# Side-chain replacements in a nanobody against an archaeal pentapeptide repeat protein

The target is a pentapeptide repeat-containing protein from an archaeon.

Target sequence: MEIEQHGKTYEIKPGADLKGANLERADLKGANLERADLLGADLYFANLKEADLRGADLKEANLLGANLKGAYLEEADLEGANLYGAYLEEADLLGANLKEADLRQANLLEANLEDIMYSAETQYSEGSILDNYIKKKSIKI

Starting nanobody, numbered sequentially along the chain: EVQLVESGGGLVQAGGSLRLSCVASGINIALIALAWYRQPPGNERDWVATILRDRTDYADSVKGRFTVSRDNAKNTLYLQMNSLEPEDTATYYCWDLYHEIWGQGTLVTVSS

The predicted pose of the binder on its target:
């Protein structure tokens, strides 16, 4: 699968090299990006609904307002990613790295948060599903 | 059911202004990212503007002439278009990325 964005052609496949790619507003619905390198990619307002991002490197990616509903993010590295206002309903984040990620205003309804990694710098809205999850883990310890 | 209905299009002379509306039903627009797109005759649909919470972004071709805003009490997204040019002639659509729903569009014709 190939897409053209901002005068550049990107190949969309498992293991793709998309480091720093400008994918703003891209239509990546159902795309297979398993283990793709998306380090620092700009995915602002992109449609990633039901995309396969298992094991993808999304460190420092801009996912502000992105649609990730039902996306497969198992073991994805989202360290420092901007997920402000992202739609993550039904997303599978099993084992994902959310250290330093910004999830304020993200919609995590029915997302799978088992075994996520997080840090004191991970940002999330008070009363959110992530806030409740983190509070429960703190009590168990 | 989520629906988006655009209105406010019409014929306007170059240099004029129009305000487009996009009325949403079945969803609270304060909670979603919305965009305006336009499709010039015989061309592909082009991005115009995005609003997410308090963040707004514009295509370079409309910066300084177009303003996106919303009225949460009326559940309505607006596009204020000033200093219109014949190149702005297009059908204008609002877009809900989360639900993947387009409105039916409103035609803007800018005469020279």
């Amino acid at each position: 699968m190939e897409i053209e964005q901002h005068g550049k052609t990107y190949e969309i496949k498992p293991g793709a090299d998309l480091k720093g790619a400008n994918l703003e507003r891209a239509d990546l619905k159902g795309a297979n990006l398993e283990r793709a390198d998306l380090l620092g990619a700009d995915l602002y307002f992109a449609n990633l609904k039901e995309a396969d991002l298992r094991g993808a490197d999304l460190k420092e990616a801009n996912l502000l307002g992105a649609n990730l509903k039902g996306a497969y993010l198992e073991e994805a590295d989202l360290e420092g990613a901007n997920l402000y206002g992202a739609y993550l309903e039904e997303a599978d984040l099993l084992g994902a790295n959310l250290k330093e990620a910004d999830l304020r205003q993200a919609n995590l309804l029915e997302a799978n948060l088992e075994d996520i990694m997080y840090s004191a710098e991970t940002q999330y809205s008070e009363g959110s599903i992530l806030d409740n999850y983190i509070k429960k883990k703190s009590i168990k310890i | 059911e989520v629906q988006l209905v655009e209105s406010g299009g019409g014929l306007v002379q170059a240099g004029g202004s129009l305000r487009l509306s996009c009325v949403a039903s079945g969803i609270n627009i304060a909670l979603i990212a919305l965009a305006w797109y336009r499709q010039p005759p015989g061309n592909e649909r082009d991005w115009v503007a995005t609003i997410l919470r308090d963040r707004t972004d514009y295509a370079d071709s409309v910066k300084g002439r177009f303003t996106v805003s919303r009225d949460n009490a009326k559940n309505t997204l607006y596009l204020q278009m000033n200093s219109l040019e014949p190149e702005d002639t297009a059908t204008y659509y609002c877009w809900d990325l989360y639900h993947e729903i387009w409105g039916q569009g409103t035609l803007v014709t800018v005469s020279s």

All structures and binding outcomes here come from computation, not measurement.

## Leucine 31 to lysine, arginine 55 to lysine

What do lysines do in the binder's CDR1 and CDR2 loops?

Result: Predicted stability is essentially unchanged, and the starting design remains the parent sequence. Either residue at position 31 only grazes target Tyr87. Lys55 keeps arginine's charge and its contact with target Leu64 while trading target Tyr44 for Tyr84, apparently an even exchange.

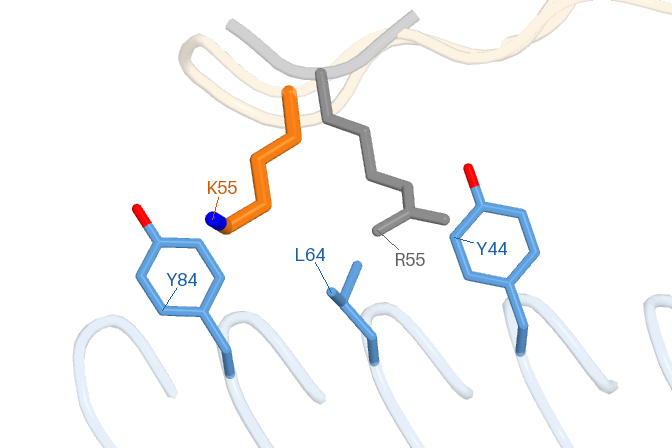
Arginine 55 to lysine, with the old side chain gray, the new one orange, and target Tyr44, Leu64 and Tyr84 blue. Each close-up shows one of several predicted models, with close polar atoms joined by dashes; only those that persist from model to model count as bonds in the text.

## Leucine 52 to tyrosine, tyrosine 98 to lysine

What happens when CDR2 gains a ring and CDR3 trades one for a charge?

Result: This variant is predicted to destabilize the complex. Tyr52 leaves leucine's partner, target Leu64, to lie against Gly65 and Gly85, hydrogen bonding to the latter's backbone. Lys98 turns a hydrogen bond with target Glu89 into a salt bridge but loses contact with target Lys69. The new polar bonds may not repay the lost packing.

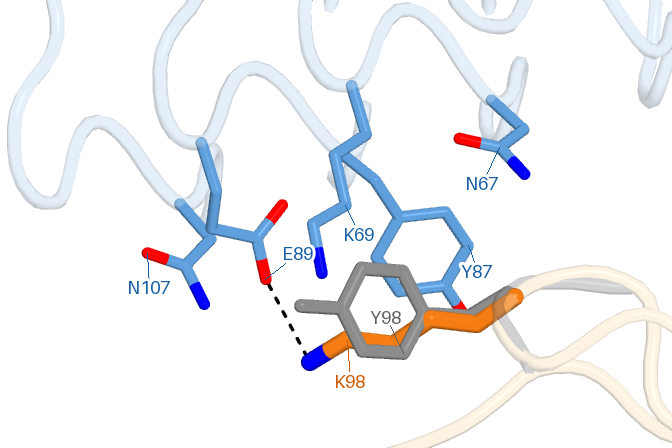
Tyrosine 98 to lysine, near target Asn67, Lys69, Tyr87 and Glu89.

## Aspartate 57 to tyrosine, glutamate 100 to aspartate

How does the binder respond when one acid becomes aromatic and another gets shorter?

Result: The prediction is a less stable complex. In the parent sequence, Asp57 hydrogen bonds to target Tyr44, and Glu100 forms salt bridges with target Lys29 and Lys49. A shorter acid might struggle to reach both lysines, but neither new residue can be placed reliably.

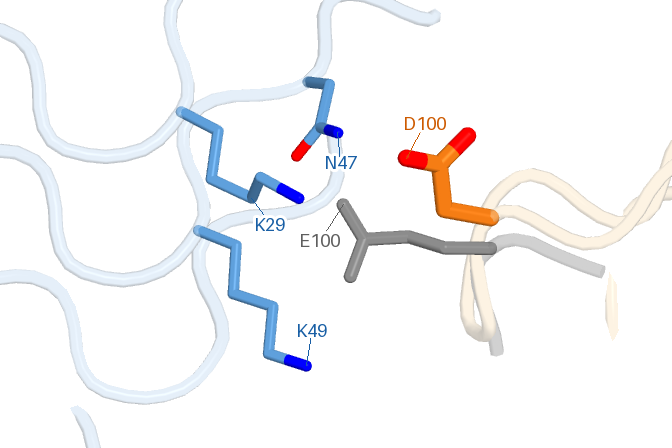
Glutamate 100 to aspartate, beside target Lys29, Asn47 and Lys49.

## Arginine 53 to glycine

What follows from removing this CDR2 side chain?

Result: The modelled complex is about as stable as before, so the parent sequence stays. Arg53 rests against target Gln105 and hydrogen bonds to it, whereas glycine makes no lasting contact. The bond seems worth little, perhaps because holding a flexible arginine still has its own cost.

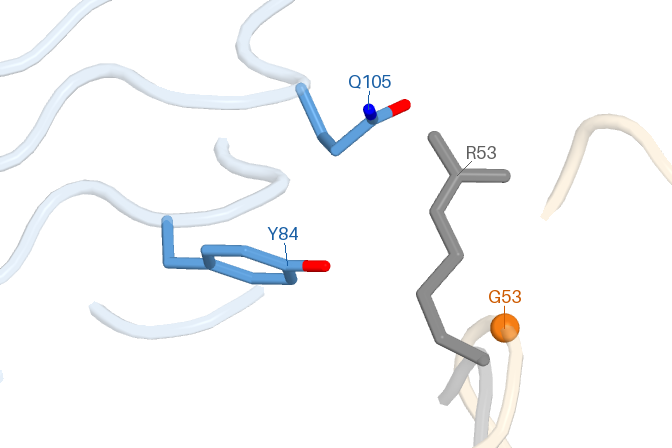
Arginine 53 to glycine, with target Tyr84 and Gln105.

## Leucine 52 to asparagine

How does a polar side chain of similar size compare with leucine here?

Result: Asparagine is predicted to destabilize the complex. Leu52 sits against target Leu64, while Asn52 only brushes Leu64 and Gly65. Binder Arg53 also loses its hydrogen bond to target Gln105. Since that bond appears dispensable, lost hydrophobic packing is the likelier cause.

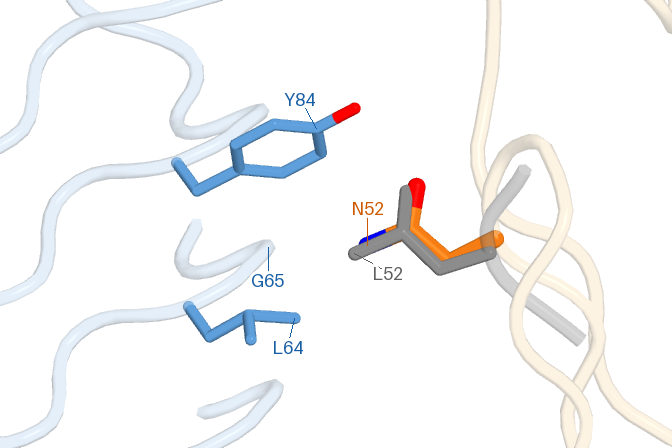
Leucine 52 to asparagine, near target Leu64, Gly65 and Tyr84.

## Alanine 33 to tryptophan, threonine 50 to phenylalanine

What do two aromatic rings do beside target Phe45?

Result: Together they are predicted to destabilize the complex severely. Binder Ala33 and Thr50 both sit against target Phe45, and the Ala33 backbone hydrogen bonds to target Tyr87. Large rings may overcrowd this close fit, though their modelled positions are uncertain.

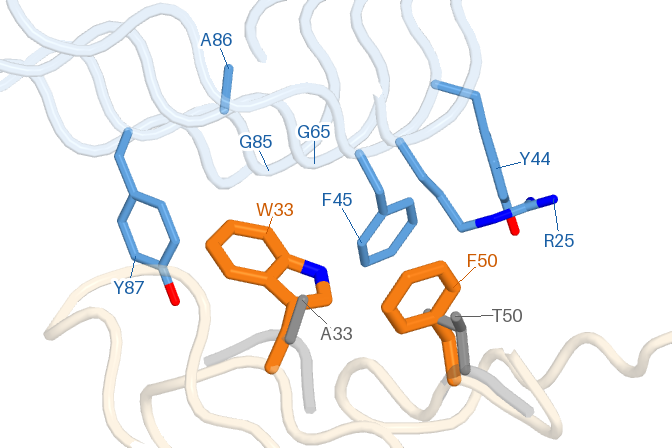
Alanine 33 to tryptophan and threonine 50 to phenylalanine, around target Tyr44, Phe45 and Tyr87.

## Isoleucine 32 to aspartate, leucine 97 to phenylalanine

What if two aliphatic side chains become an acid and a ring?

Result: Predicted stability falls. Binder Ile32 leans on target Tyr87, and Leu97 nestles among target Phe45, Ala46, Asn47 and Asn67. Aspartate may be a poor partner for an aromatic face, and phenylalanine may be too bulky, but the variant yields no dependable structure to check either idea.

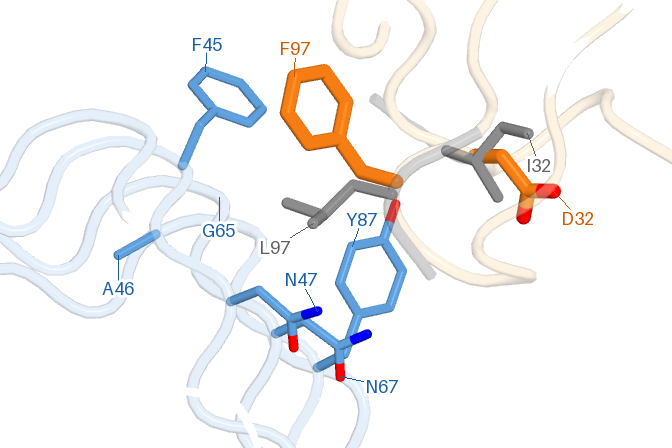
Isoleucine 32 to aspartate and leucine 97 to phenylalanine, with target Phe45, Asn47, Asn67 and Tyr87.

## Alanine 33 to leucine, leucine 97 to threonine

What happens if one binder residue beside target Phe45 grows while another shrinks?

Result: A large destabilization is predicted, and the new contacts cannot be established. Both variants that enlarge binder Ala33 fare very poorly, which suggests tight space there, although each carries a second replacement that could be responsible.

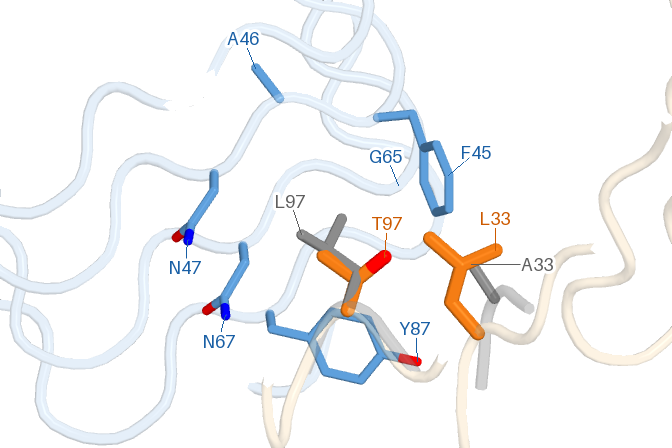
Alanine 33 to leucine and leucine 97 to threonine, near target Phe45, Asn47, Asn67 and Tyr87.

## Leucine 97 to isoleucine, tyrosine 98 to glycine

How does CDR3 take a shifted branch and the removal of a ring?

Result: The pair is predicted to destabilize the complex. Ile97 preserves most of leucine's contacts, but Gly98 gives up tyrosine's packing against target Lys69 and Tyr87 and its hydrogen bond to Glu89. The missing ring is the more plausible cost, which a new contact between binder Leu52 and target Tyr84 does not appear to cover.

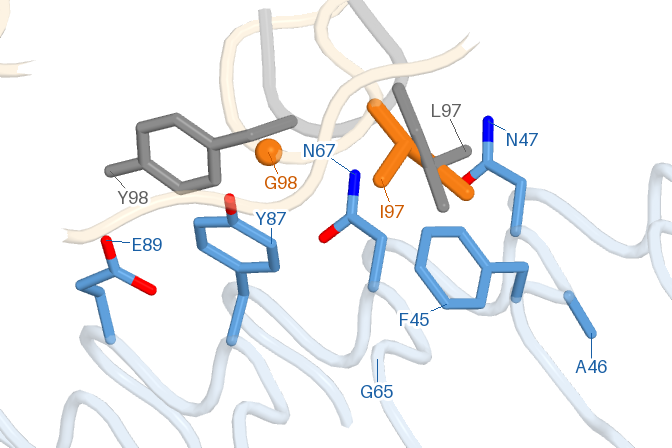
Leucine 97 to isoleucine and tyrosine 98 to glycine, with target Phe45, Asn67, Tyr87 and Glu89.

## Arginine 53 to serine, aspartate 57 to arginine

What comes of removing one CDR2 arginine and putting another in place of an acid?

Result: This variant is predicted to stabilize the complex and becomes the parent sequence. Where Asp57 hydrogen bonds to target Tyr44, Arg57 lies against that ring and forms a salt bridge with target Glu24. Its length and positive charge plausibly suit this acidic spot. Ser53 lets go of target Gln105 and only skims Tyr84.

Nearby, binder Thr50 gains a hydrogen bond to target Tyr44, and binder Ala35 loses contact with target Phe45. Binder Arg55 now meets target Tyr84 but also approaches the like charge of target Arg104.

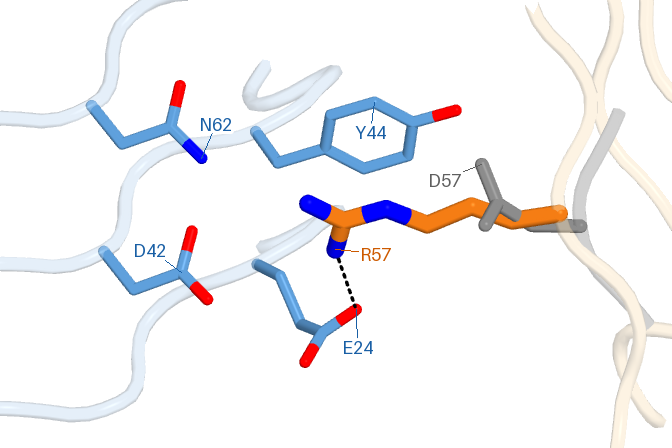
Aspartate 57 to arginine, among target Glu24, Asp42, Tyr44 and Asn62.

## Arginine 55 to lysine, tyrosine 98 to phenylalanine

What is the effect of two conservative replacements?

Result: They are predicted to stabilize the complex, and both are carried forward. Lys55 keeps contact with target Leu64 and Tyr84 without the close approach to Arg104. Phe98 loses tyrosine's contacts with target Lys69 and Glu89 and a backbone hydrogen bond to Asn67, settling against Gly65, Asn67 and Tyr87. Relief of a repulsion absent from the starting design could explain why Lys55 accompanies a gain only now, but the ring's new fit could too.

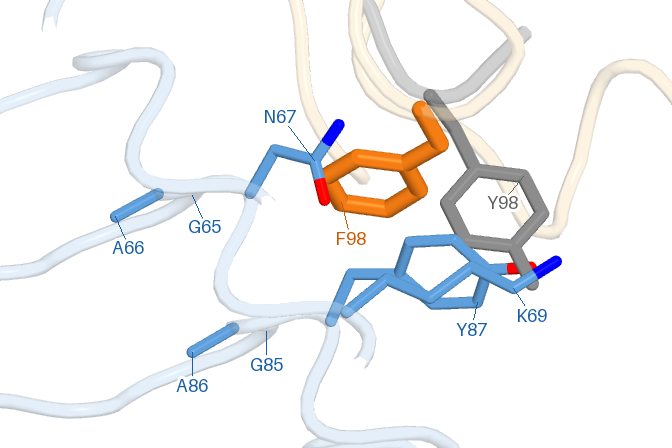
Tyrosine 98 to phenylalanine, near target Gly65, Asn67, Lys69 and Tyr87.

## Glutamate 100 to glutamine

What if this CDR3 residue keeps its shape but not its charge?

Result: Glutamine is predicted to destabilize the complex sharply. Glu100 forms salt bridges with target Lys29 and Lys49 and hydrogen bonds to Asn47. Where Gln100 sits is unclear, but a neutral amide cannot form salt bridges, so the charge is probably what matters.

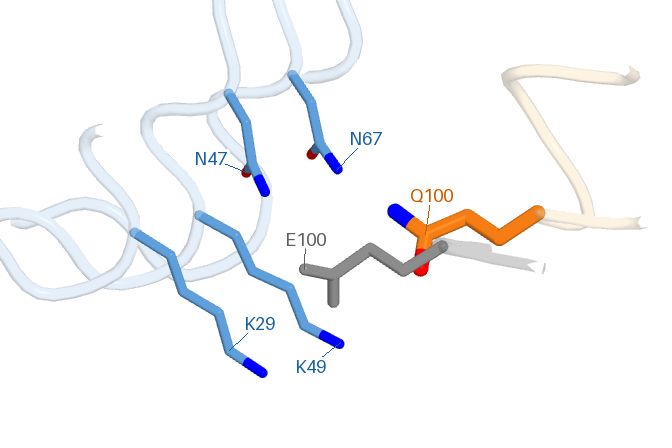
Glutamate 100 to glutamine, beside target Lys29, Asn47, Lys49 and Asn67.

## Arginine 57 to aspartate, leucine 97 to tyrosine

How does the original CDR2 acid combine with a new CDR3 ring?

Result: The computed complex is far less stable. Asp57 regains its hydrogen bond to target Tyr44 but forfeits the Glu24 salt bridge. Tyr97 keeps target Phe45 and the backbone bond to Asn67, yet no longer fits against Asn47 and Asn67. Binder Thr50 and Phe98 also lose target Tyr44 and Gly65, respectively, so both replacements may contribute.

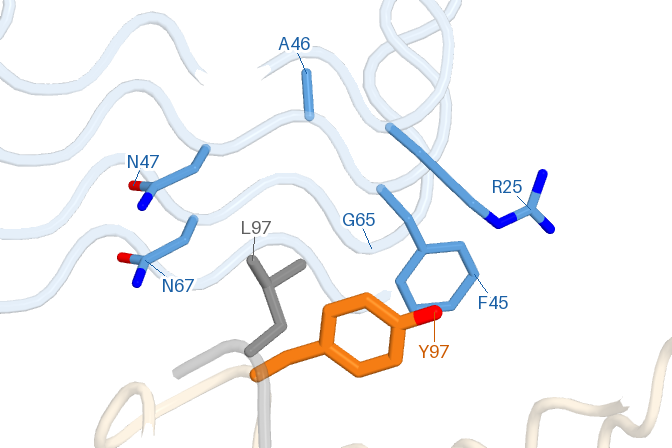
Leucine 97 to tyrosine, with target Arg25, Phe45, Asn47 and Asn67.

## Leucine 97 to asparagine

How does a small amide behave in this CDR3 position?

Result: Predicted stability holds about level, and the parent sequence keeps leucine. Asn97 retains target Phe45 and the backbone bond to Asn67. It exchanges packing against target Asn47 and Asn67 for hydrogen bonds to the backbone of Phe45 and Gly65, while binder Phe98 gains a backbone bond to target Asn67. Unlike at position 52, asparagine finds polar partners that seem to compensate.

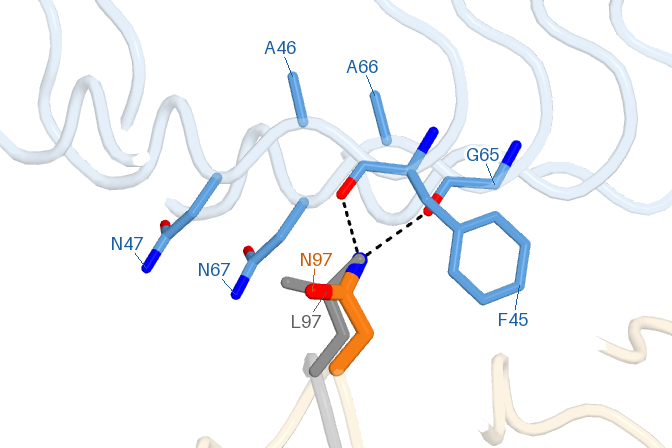
Leucine 97 to asparagine, among target Phe45, Asn47, Gly65 and Asn67.

## Serine 53 to arginine

What does restoring the original arginine do?

Result: No real change in stability is predicted, so Ser53 stays. Arginine recovers its packing and hydrogen bond with target Gln105, again to little effect. This suggests that the earlier gain from changing positions 53 and 57 comes mainly from Arg57.

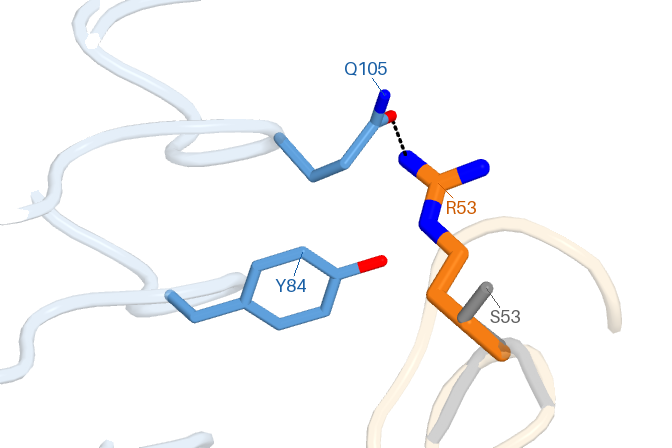
Serine 53 to arginine, with target Tyr84 and Gln105.

## Serine 53 to phenylalanine

How does an aromatic ring fare in the same place?

Result: Phenylalanine is predicted to stabilize the complex and joins the parent sequence. Serine hardly reaches target Tyr84, whereas Phe53 lies against both Tyr84 and Gln105. Given that glycine and serine each match arginine, this site seems to reward a broad, rigid nonpolar surface more than a hydrogen bond.

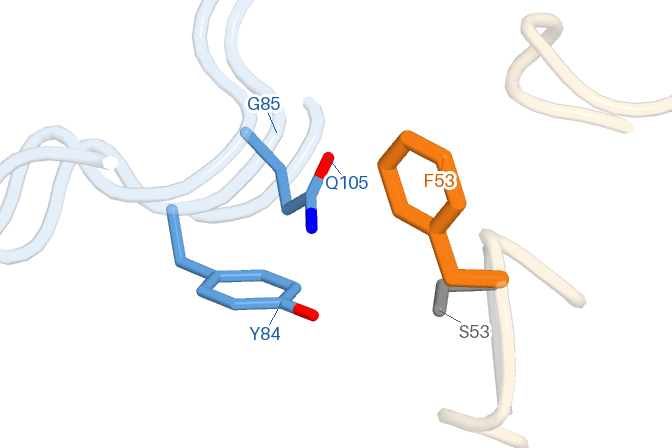
Serine 53 to phenylalanine, beside target Tyr84, Gly85 and Gln105.

## Leucine 34 to tryptophan, threonine 50 to serine

What happens with more bulk in CDR1 and one less methyl group in CDR2?

Result: The combination is predicted to destabilize the complex. Ser50 still touches target Tyr44 and Phe45 but lacks threonine's hydrogen bond to Tyr44. Trp34, like leucine, only grazes target Phe45. Either the lost bond or crowding within the nanobody could be responsible.

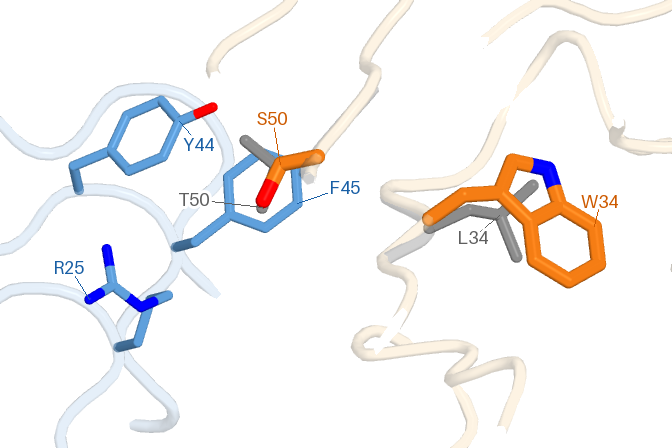
Leucine 34 to tryptophan and threonine 50 to serine, near target Arg25, Tyr44 and Phe45.

## Leucine 34 to aspartate

What does a negative charge do at this CDR1 position?

Result: Aspartate is predicted to destabilize the complex greatly. Both residues scarcely meet target Phe45, so the contacts do not explain it. This position usually points into a nanobody's core, where a charge could disturb the fold supporting the loops.

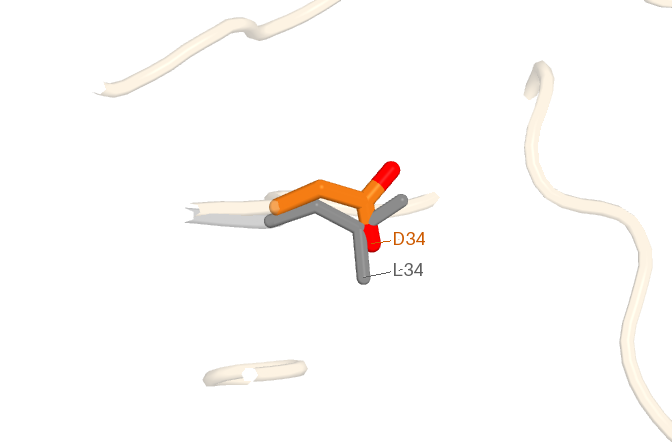
Leucine 34 to aspartate, with no target residue close enough to be drawn.

## The resulting design

The best design is the variant that introduces Phe53. Relative to the start, it carries arginine 53 to phenylalanine, arginine 55 to lysine, aspartate 57 to arginine and tyrosine 98 to phenylalanine. Together these are predicted to stabilize the complex substantially, and the interface is modelled with confidence.

Final sequence: EVQLVESGGGLVQAGGSLRLSCVASGINIALIALAWYRQPPGNERDWVATILFDKTRYADSVKGRFTVSRDNAKNTLYLQMNSLEPEDTATYYCWDLFHEIWGQGTLVTVSS

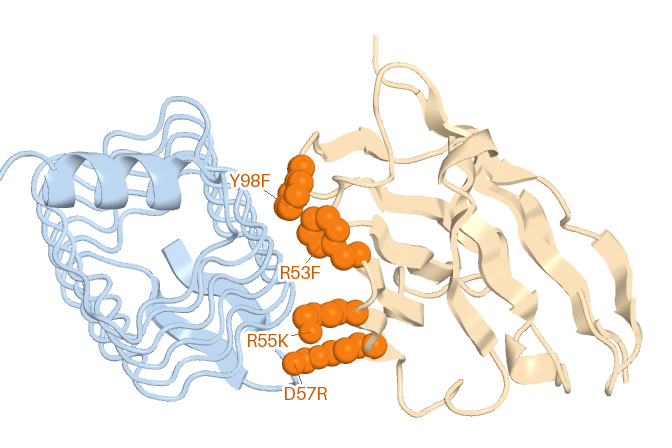
The whole final complex, with the target pale blue, the binder pale orange and the side chains that differ from the start as orange spheres.

## What this target wants from a binder

The predictions favor a close fit around target Phe45, supplied by binder Ala33, Thr50, Leu52 and Leu97. Position 33 appears best kept small, threonine at 50 adds a hydrogen bond to target Tyr44, and position 52 prefers hydrophobic leucine. Position 97 accepts either leucine or an asparagine that bonds to the target backbone.

Around that center, they favor complementary charges and rings. Binder Glu100 pairs with target Lys29 and Lys49, and binder Arg57 with target Glu24. Binder Phe53 covers target Tyr84 and Gln105. Binder Lys55 and Phe98, favored as a pair, rest against target Tyr84 and Tyr87, respectively.

The clearest things to avoid are neutralizing Glu100, placing an acid at position 34 and swapping Leu52 for a small polar residue. Extra bulk at 33, 50 or 97 and loss of the ring at 98 also accompany lower predicted stability, though only in variants with a second replacement.